The target is Prp, a ribosomal processing cysteine protease from Spirochaetota. Its site is a largely helical surface where aromatic and aliphatic side chains lie among polar and acidic ones, and an 87-residue minibinder meets it with two helices. All structures and changes in binding described here are computational predictions, not observations.

Target sequence: MIKVIFIKKEKCNSTYAYNFIEISGHASYNSNISLPCAAISFLIQSVSGFLKLHNIEACQDDGDTCSFNLDKLKQFDPDLVDYFVFSLKLIARDFPDDINIIY

Starting binder: SRRREEFMRFMMTRFERFVEMFAAVLEEDEDEGEEEREEREEQLRQLAAILMRLMPALGFFSDGIDDEELMEELERKAAEFFRKRAQ

Backbone model:
């Protein structure tokens, strides 16, 4: 079960109802990859890799959970925030039994 | 718009590598029969289709690129990937 959790942390000045996204359960190694895990992993790696390419510290990954700071991501590129959120929902729509979005 | 185009190109580069890694994981099954091979190939087609849908979403953020042109490019890339894999 992949969890996508939209979190509002205290003293957030964001225009969104949330300012962090935590994603877990998508972590995999070669023997455990499934379609929903692969799709979520591709999206995460694309966004986090792009942030690293531009030296933007907006993503933290402890090996099991990947956390995105949307306030920092918005400062870098607000359109990328909209794309990321939209794309997470798009993948979750295709895999409603495998991906749980939590507000 | 230049940053959105840069991200799209970054994703296209990762698309091919990522699908190849997924295919390699599926091929580790040494007891593969014809039904298992068919299932593996269907999973690869499904993955490519899912990932290709993520890229048109960037169309809202790319100046001057309409969805039809973006879809045609993605289809050509997917076709090249599966052609190479069939060899």
């Amino acid at each position: 079960m992949i969890k996508v959790i939209f979190i509002k942390k205290e003293k957030c000045n964001s225009t969104y109802a949330y300012n962090f996204i935590e994603i877990s359960g998508h972590a995999s190694y070669n023997s455990n990859i499934s379609l929903p895990c692969a799709a979520i992993s591709f999206l995460i790696q694309s966004v986090s890799g792009f942030l690293k390419l531009h030296n933007i510290e907006a993503c933290q990954d402890d090996g099991d959970t990947c956390s995105f700071n949307l306030d920092k991501l918005k400062q870098f590129d607000p359109d990328l925030v909209d794309y990321f959120v939209f794309s997470l929902k798009l993948i979750a729509r295709d895999f409603p039994d495998d991906i749980n979005i939590i507000y | 718009s230049r940053r959105r185009e840069e991200f799209m190109r970054f994703m296209m580069t990762r698309f091919e590598r990522f699908v190849e890694m997924f295919a390699a994981v599926l091929e580790e099954d040494e007891d593969e029969g014809e039904e298992e091979r068919e299932e593996r190939e269907e999973q690869l087609r499904q993955l490519a289709a899912i990932l290709m849908r993520l890229m048109p979403a960037l169309g809202f953020f790319s100046d001057g690129i309409d969805d039809e042109e973006l879809m045609e490019e993605l289809e050509r890339k997917a076709a090249e990937f599966f052609r190479k894999r069939a060899q």

Every edit is made to the binder, and each variant is compared with the template, the best design so far.

## Variant 1: position 6

The edit is Glu6→Arg, in helix 1, where the glutamate packs against target Phe50 and hydrogen-bonds to His54. Relative to the template, it is predicted to disfavor complex formation. Arginine keeps the packing but not the bond. Reversing the charge beside a histidine may matter more than losing the bond itself.

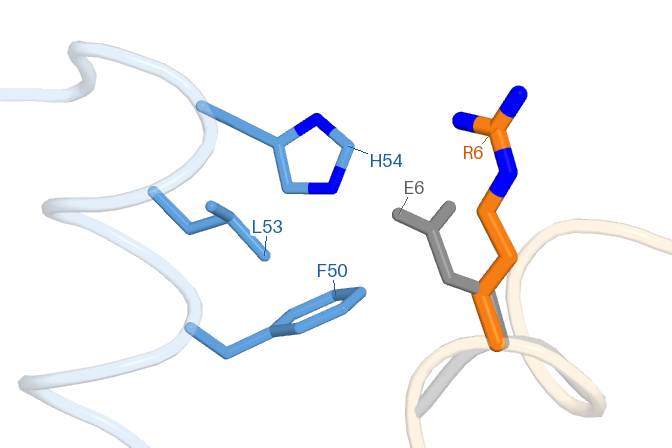
Glu6→Arg near Phe50, Leu53 and His54, with the old side chain gray, the new one orange and target residues blue. Only one of the repeated predictions is pictured each time, with dashes for its possible hydrogen bonds; some don't hold up in repeat predictions, and the text doesn't count them.

## Variant 2: positions 3, 22 and 55

The edits are Arg3→Ser, Phe22→Gln and Met55→Leu. On the target, Arg3 touches Phe50, Phe76 and Asp77; Phe22 touches Ile33, Leu35 and Ala38; and Met55 touches Phe42. The predicted result is near parity with the template. Ser3 hydrogen-bonds to Asp77, Gln22 grazes Ile33, and Leu55 has no stable partner, suggesting that the lost packing is dispensable here.

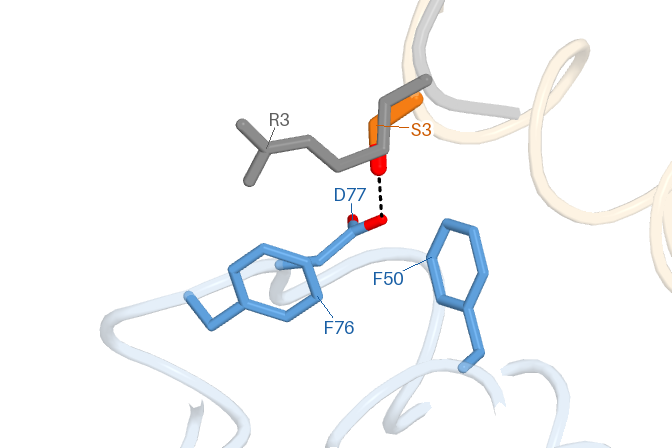
Arg3→Ser near target Phe50, Phe76 and Asp77.

## Variant 3: positions 6, 51 and 61

The binder is altered by Glu6→Val, Leu51→Lys and Phe61→Tyr. Glu6 contacts target Phe50 and His54, Leu51 packs on Ala39 and Phe42, and Phe61 on Asp82 and Tyr83. The modelled grip is greatly loosened, and no reliable complex emerges. Burying lysine's charge against nonpolar residues is a plausible cause, though the edits cannot be separated.

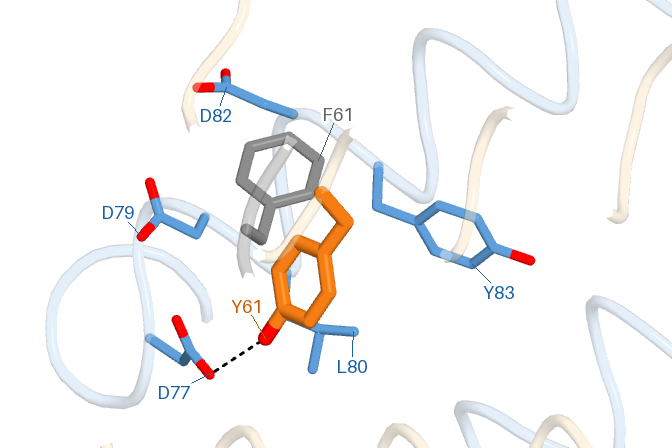
Phe61→Tyr near target Asp79, Leu80, Asp82 and Tyr83.

## Variant 4: positions 11, 53 and 57

This variant combines Met11→Arg, Arg53→Gly and Ala57→Tyr. Met11 lies against target Phe42, Ser46 and Tyr83, Arg53 forms a salt bridge with Asp94, and Ala57 meets Tyr83 and Phe86. Once these edits are introduced, predicted binding is far weaker, and the binder's placement is uncertain. A buried charge, a helix-weakening glycine or a crowded ring could each be responsible.

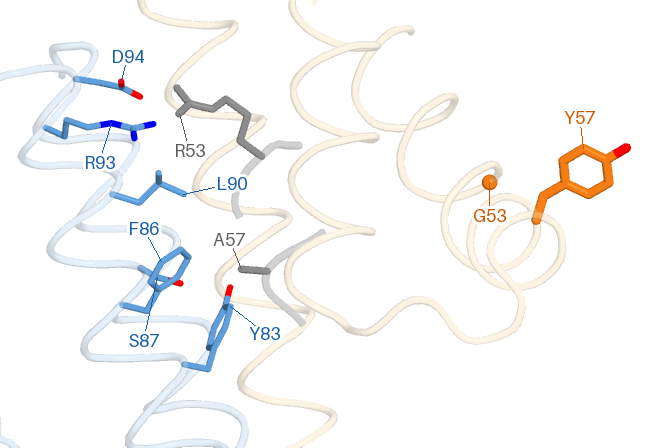
Arg53→Gly and Ala57→Tyr, laid onto the template's pose, near target Tyr83, Phe86, Arg93 and Asp94.

## Variant 5: positions 4, 18 and 51

The edits are Arg4→Met, Phe18→Tyr and Leu51→Ile. Arg4 pairs with target Asp79, Phe18 packs on Ala38, Ser41 and Phe42, and Leu51 on Ala39 and Phe42. With all three present, the hold is expected to stay about the same. Met4 lies against Asp79, Leu80 and Tyr83, Tyr18 hydrogen-bonds to Gln45, and both Tyr18 and Ile51 still reach Phe42. The new contacts may offset the lost salt bridge and packing.

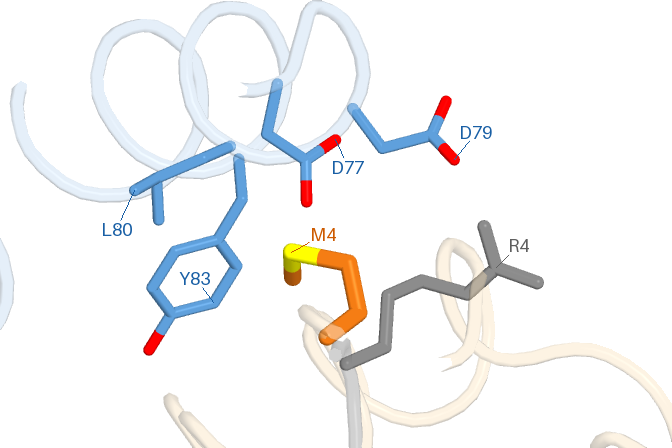
Arg4→Met near target Asp79, Leu80 and Tyr83.

## Variant 6: position 14

Arg14→Gln replaces a side chain that hydrogen-bonds to target Gln45 and packs on Ser46. As far as predicted binding goes, the edit is roughly neutral. Glutamine rests on Phe42 instead, so arginine's bond probably adds little over bonding to water.

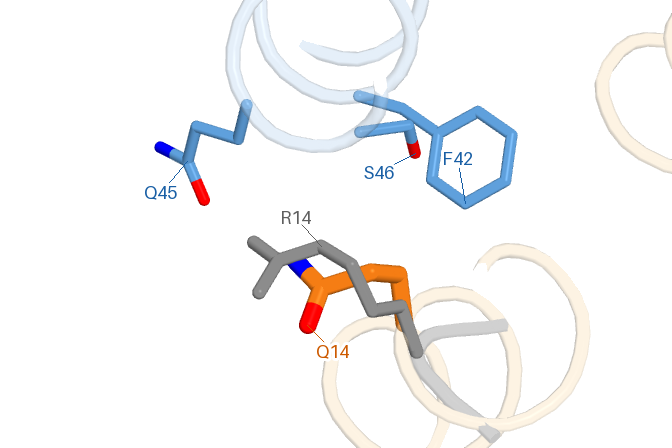
Arg14→Gln near target Phe42, Gln45 and Ser46.

## Variant 7: position 56

Pro56→Ala changes a helix 2 residue with no stable target contact. Relative to the template, it is predicted to favor complex formation, and this variant becomes the template. Alanine makes no stable contact either, so contacts do not explain the gain. Proline lacks the amide hydrogen needed for helical bonding, and replacing it may steady the helix that presents binder Leu54, Ala57 and Phe61.

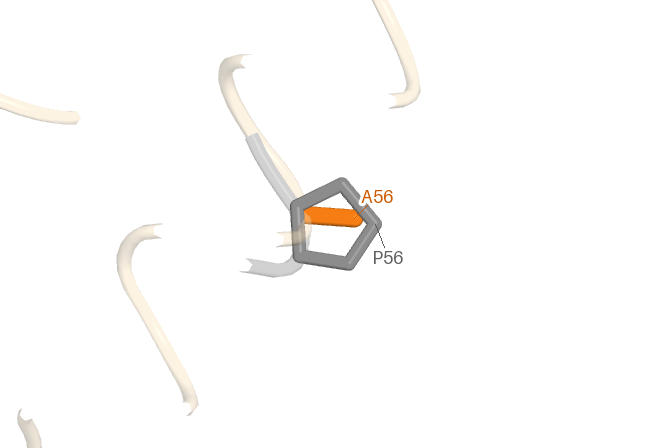
Pro56→Ala, with no target residue close enough to be drawn.

## Variant 8: positions 14, 22 and 54

The edits are Arg14→Lys, Phe22→Leu and Leu54→Tyr. Arg14 bonds to target Gln45, Phe22 touches Ile33 and Ala38, and Leu54 packs on Ser87 and Ile91, with a backbone hydrogen bond to Tyr83. The computed result is a large loss relative to the template, without a dependable binding geometry. Since positions 14 and 22 have tolerated change, suspicion falls on Tyr54, which may not fit the leucine's space.

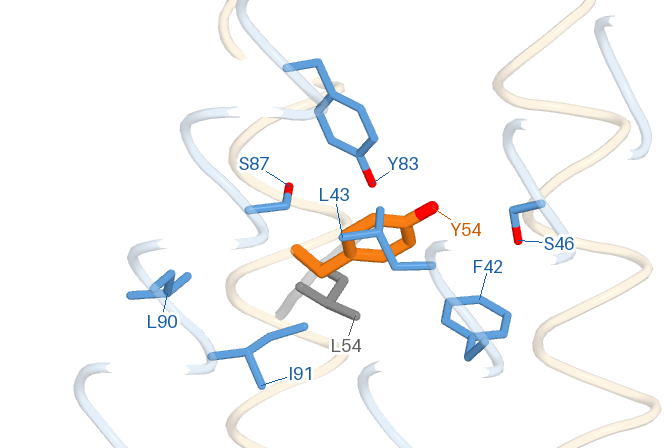
Leu54→Tyr near target Phe42, Tyr83, Ser87 and Ile91.

## Variant 9: positions 4, 25 and 58

The binder is altered by Arg4→Met, Val25→Ala and Leu58→Ala. In this template Arg4 has no stable partner, while Val25 touches target Ile33 and Leu58 touches Tyr83. The predicted grip is tightened, and all three edits enter the template. Met4 packs on Asp79, Leu80 and Tyr83, both alanines keep their partners, and binder Ser1 gains hydrogen bonds to Asp77 and Asp79. Added packing and smaller, helix-favoring side chains may cooperate, but no edit is isolated, and Met4 brought no net gain in variant 5.

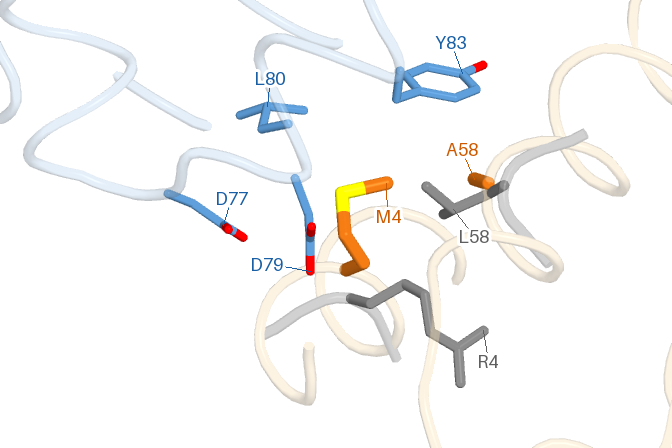
Arg4→Met and Leu58→Ala near target Asp79, Leu80 and Tyr83.

## Variant 10: positions 3, 10 and 40

This variant combines Arg3→Pro, Phe10→Tyr and Arg40→Gln. Arg3 now bonds to target His54 and packs on Phe76 and Asp77; Phe10 covers Ser46, Gly49, Phe50 and Leu53; Arg40 has no lasting contact. Once edited, the binder is predicted to be neither much tighter nor much weaker. Pro3 loses the bond but keeps the packing, Tyr10 keeps its partners, and Gln40 gains none. Proline is probably tolerated because a helix's first turn does not need its amide hydrogen.

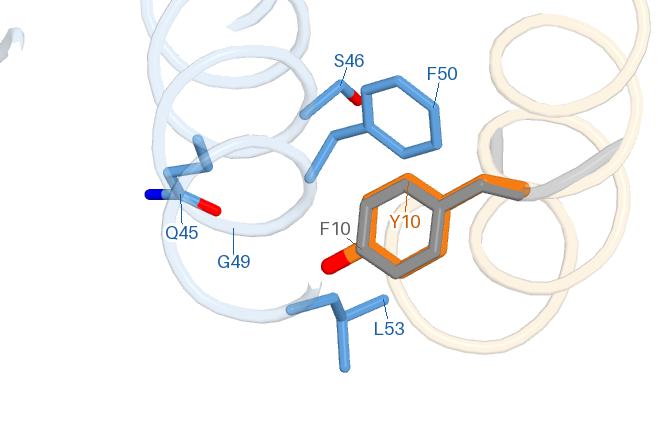
Phe10→Tyr near target Ser46, Gly49, Phe50 and Leu53.

## Variant 11: positions 3, 14 and 43

The edits are Arg3→Pro, Arg14→Gln and Gln43→Leu. Arg3 bonds to target His54, Arg14 bonds to Gln45 and Ser46, and Gln43 brushes Leu35. With these edits present, the modelled hold changes little. Pro3 stays on Phe76 and Asp77, Gln14 only skims Phe42, and Leu43 packs on Leu35. The arginines' hydrogen bonds again appear expendable.

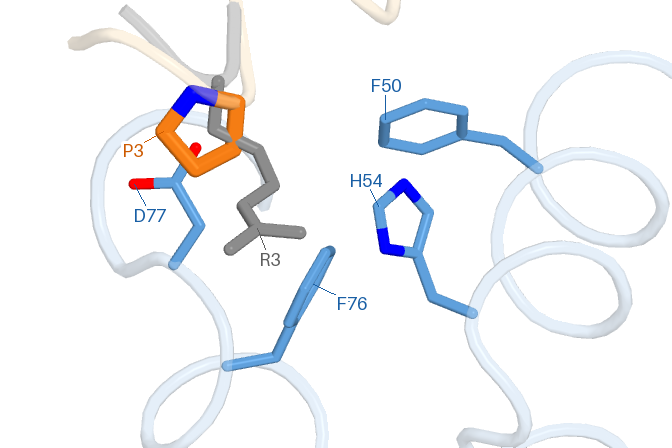
Arg3→Pro near target His54, Phe76 and Asp77.

## Variant 12: position 50

Ile50→Lys replaces a helix 2 side chain that packs on target Phe95. For predicted binding, the edit is about neutral. Lysine keeps that contact and adds a salt bridge to Asp94. Its methylene groups probably stand in for isoleucine, while the ion pair may only repay the cost of shedding water.

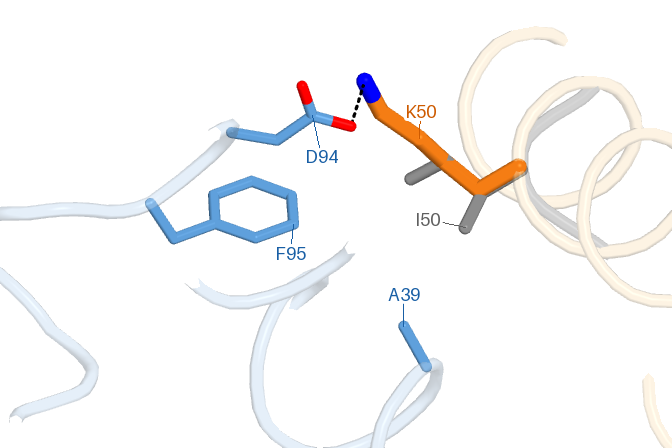
Ile50→Lys near target Ala39, Asp94 and Phe95.

## Variant 13: positions 3, 11 and 22

The edits are Arg3→Ser, Met11→Ala and Phe22→Gln. On the target, Arg3 touches His54, Phe76 and Asp77; Met11 touches Phe42, Ser46 and Tyr83; and Phe22 touches Tyr29, Ile33, Leu35 and Ala38. Relative to the template, the edits are predicted to disfavor complex formation. Ser3 bonds to Asp77, but Ala11 and Gln22 make only glancing contacts. Ser3 and Gln22 were tolerated in variant 2, on an earlier template, so a gap left by Met11 is the likeliest cause.

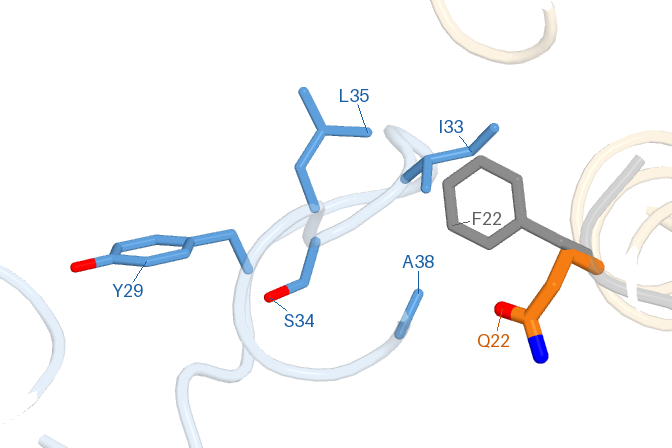
Phe22→Gln near target Tyr29, Ile33, Leu35 and Ala38.

## Variant 14: positions 6, 10 and 51

This variant combines Glu6→Asp, Phe10→Tyr and Leu51→Met. Glu6 contacts target Phe50 and His54, Phe10 lies over Gly49 and its neighbors, and Leu51 packs on Phe42. The computed result is rough parity with the template. All three positions keep their packing, though Asp6 loses the His54 bond. Compared with variant 1, this suggests that charge matters more at position 6 than that bond does.

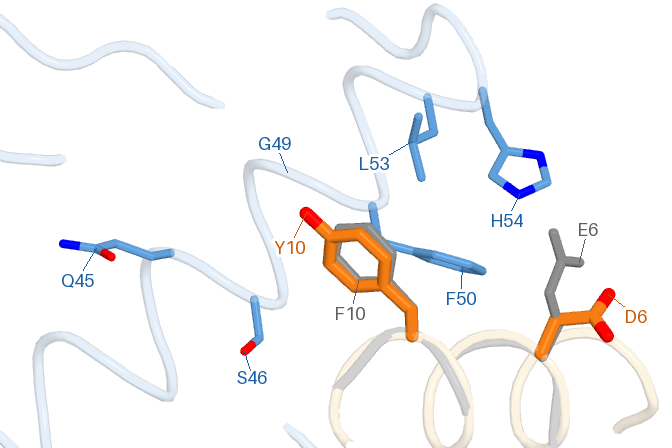
Phe10→Tyr and Glu6→Asp near target Gly49, Phe50, Leu53 and His54.

## Variant 15: position 10

The binder is altered by Phe10→Tyr alone, at the ring covering target Ser46, Gly49, Phe50 and Leu53. Its predicted grip is kept much as it was. Tyrosine covers the same patch, where glycine's lack of a side chain probably leaves room for either ring. The hydroxyl finds no target partner.

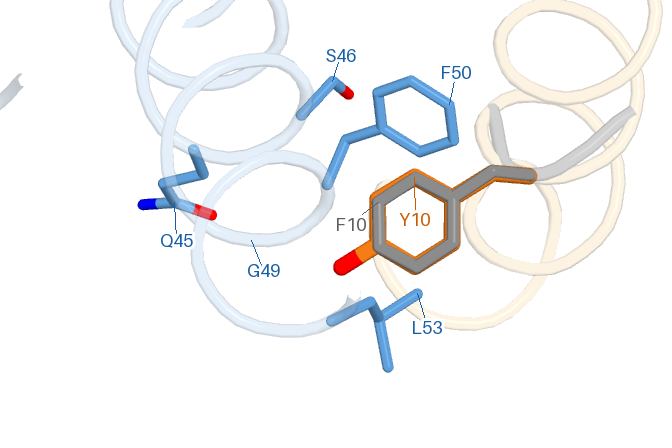
Phe10→Tyr near target Gln45, Ser46, Gly49, Phe50 and Leu53.

## Variant 16: position 22

Phe22→Tyr changes a ring that touches target Tyr29, Ile33, Leu35 and Ala38. Once it is introduced, the binder is expected to be about as tight as before. Tyrosine retains Ile33 and Ala38, while binder Ile50 now reaches Leu35. This end of the interface seems able to rearrange at little cost.

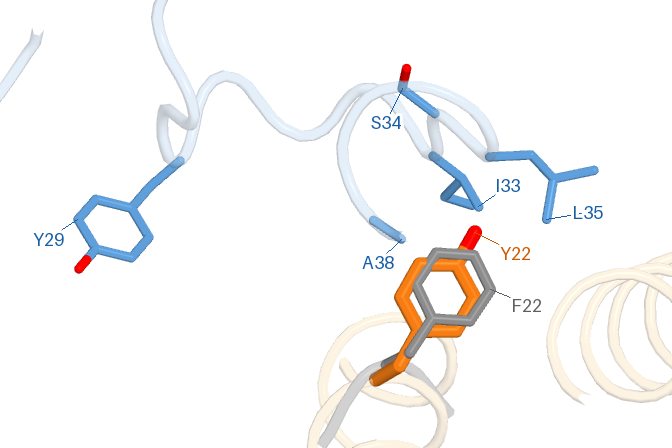
Phe22→Tyr near target Tyr29, Ile33, Leu35 and Ala38.

## Variant 17: position 3

Arg3→Glu reverses the charge of a residue that bonds to target His54 and packs on Phe76 and Asp77. With glutamate present, the predicted hold stays about level. The packing survives without the bond, despite the like charge of Asp77. Surrounding water probably screens the repulsion.

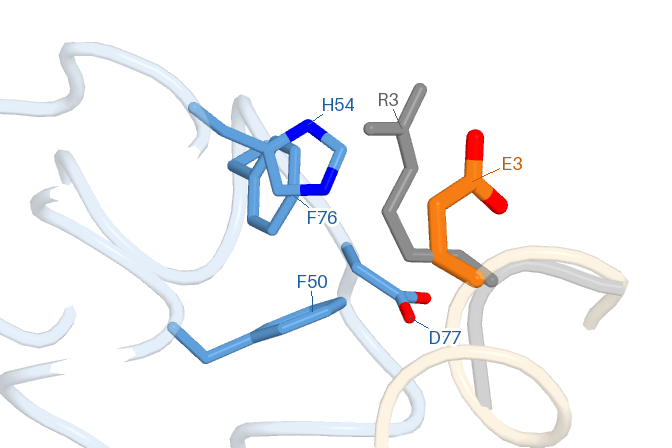
Arg3→Glu near target His54, Phe76 and Asp77.

## What the target wants

The best design is variant 9, which carries Arg4→Met, Val25→Ala, Pro56→Ala and Leu58→Ala. It is predicted to bind far better than the starting binder, through a confidently modelled interface.

Final binder: SRRMEEFMRFMMTRFERFVEMFAAALEEDEDEGEEEREEREEQLRQLAAILMRLMAAAGFFSDGIDDEELMEELERKAAEFFRKRAQ

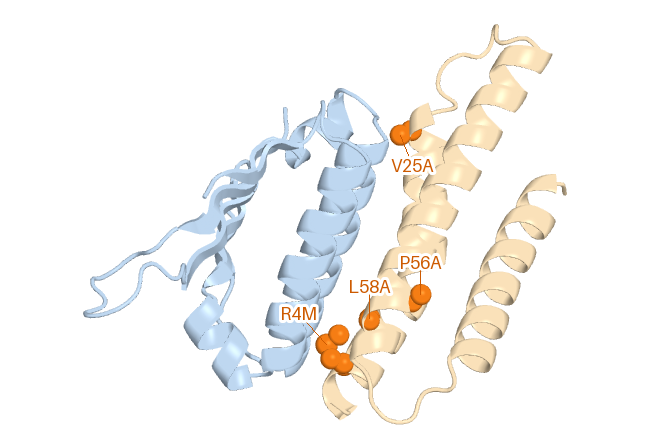
The final complex, with the target pale blue, the binder pale orange and side chains that differ from the start as orange spheres.

The predictions favor a nonpolar face spanning target Phe42, Phe50 and Tyr83. Helix 1 supplies Met4, Phe7, Met11 and Phe18, with phenylalanine or tyrosine at position 10. Phe7 was never edited, so its importance rests on contacts alone. Helix 2 supplies a medium hydrophobic residue at 51, Leu54, small side chains at 57 and 58, and Phe61, with alanine preferred to proline at 56. An acidic residue suits position 6, beside target His54.

Binder positions 3, 14, 22 and 50 accept varied chemistry, and a new salt bridge at 50 brings no clear predicted gain. The predictions argue against arginine at 6 and proline within the body of helix 2. Less certainly, because these edits came in groups, they also argue against a charge at 11 or 51, shrinking Met11, glycine at 53, and bulky rings at 54 or 57.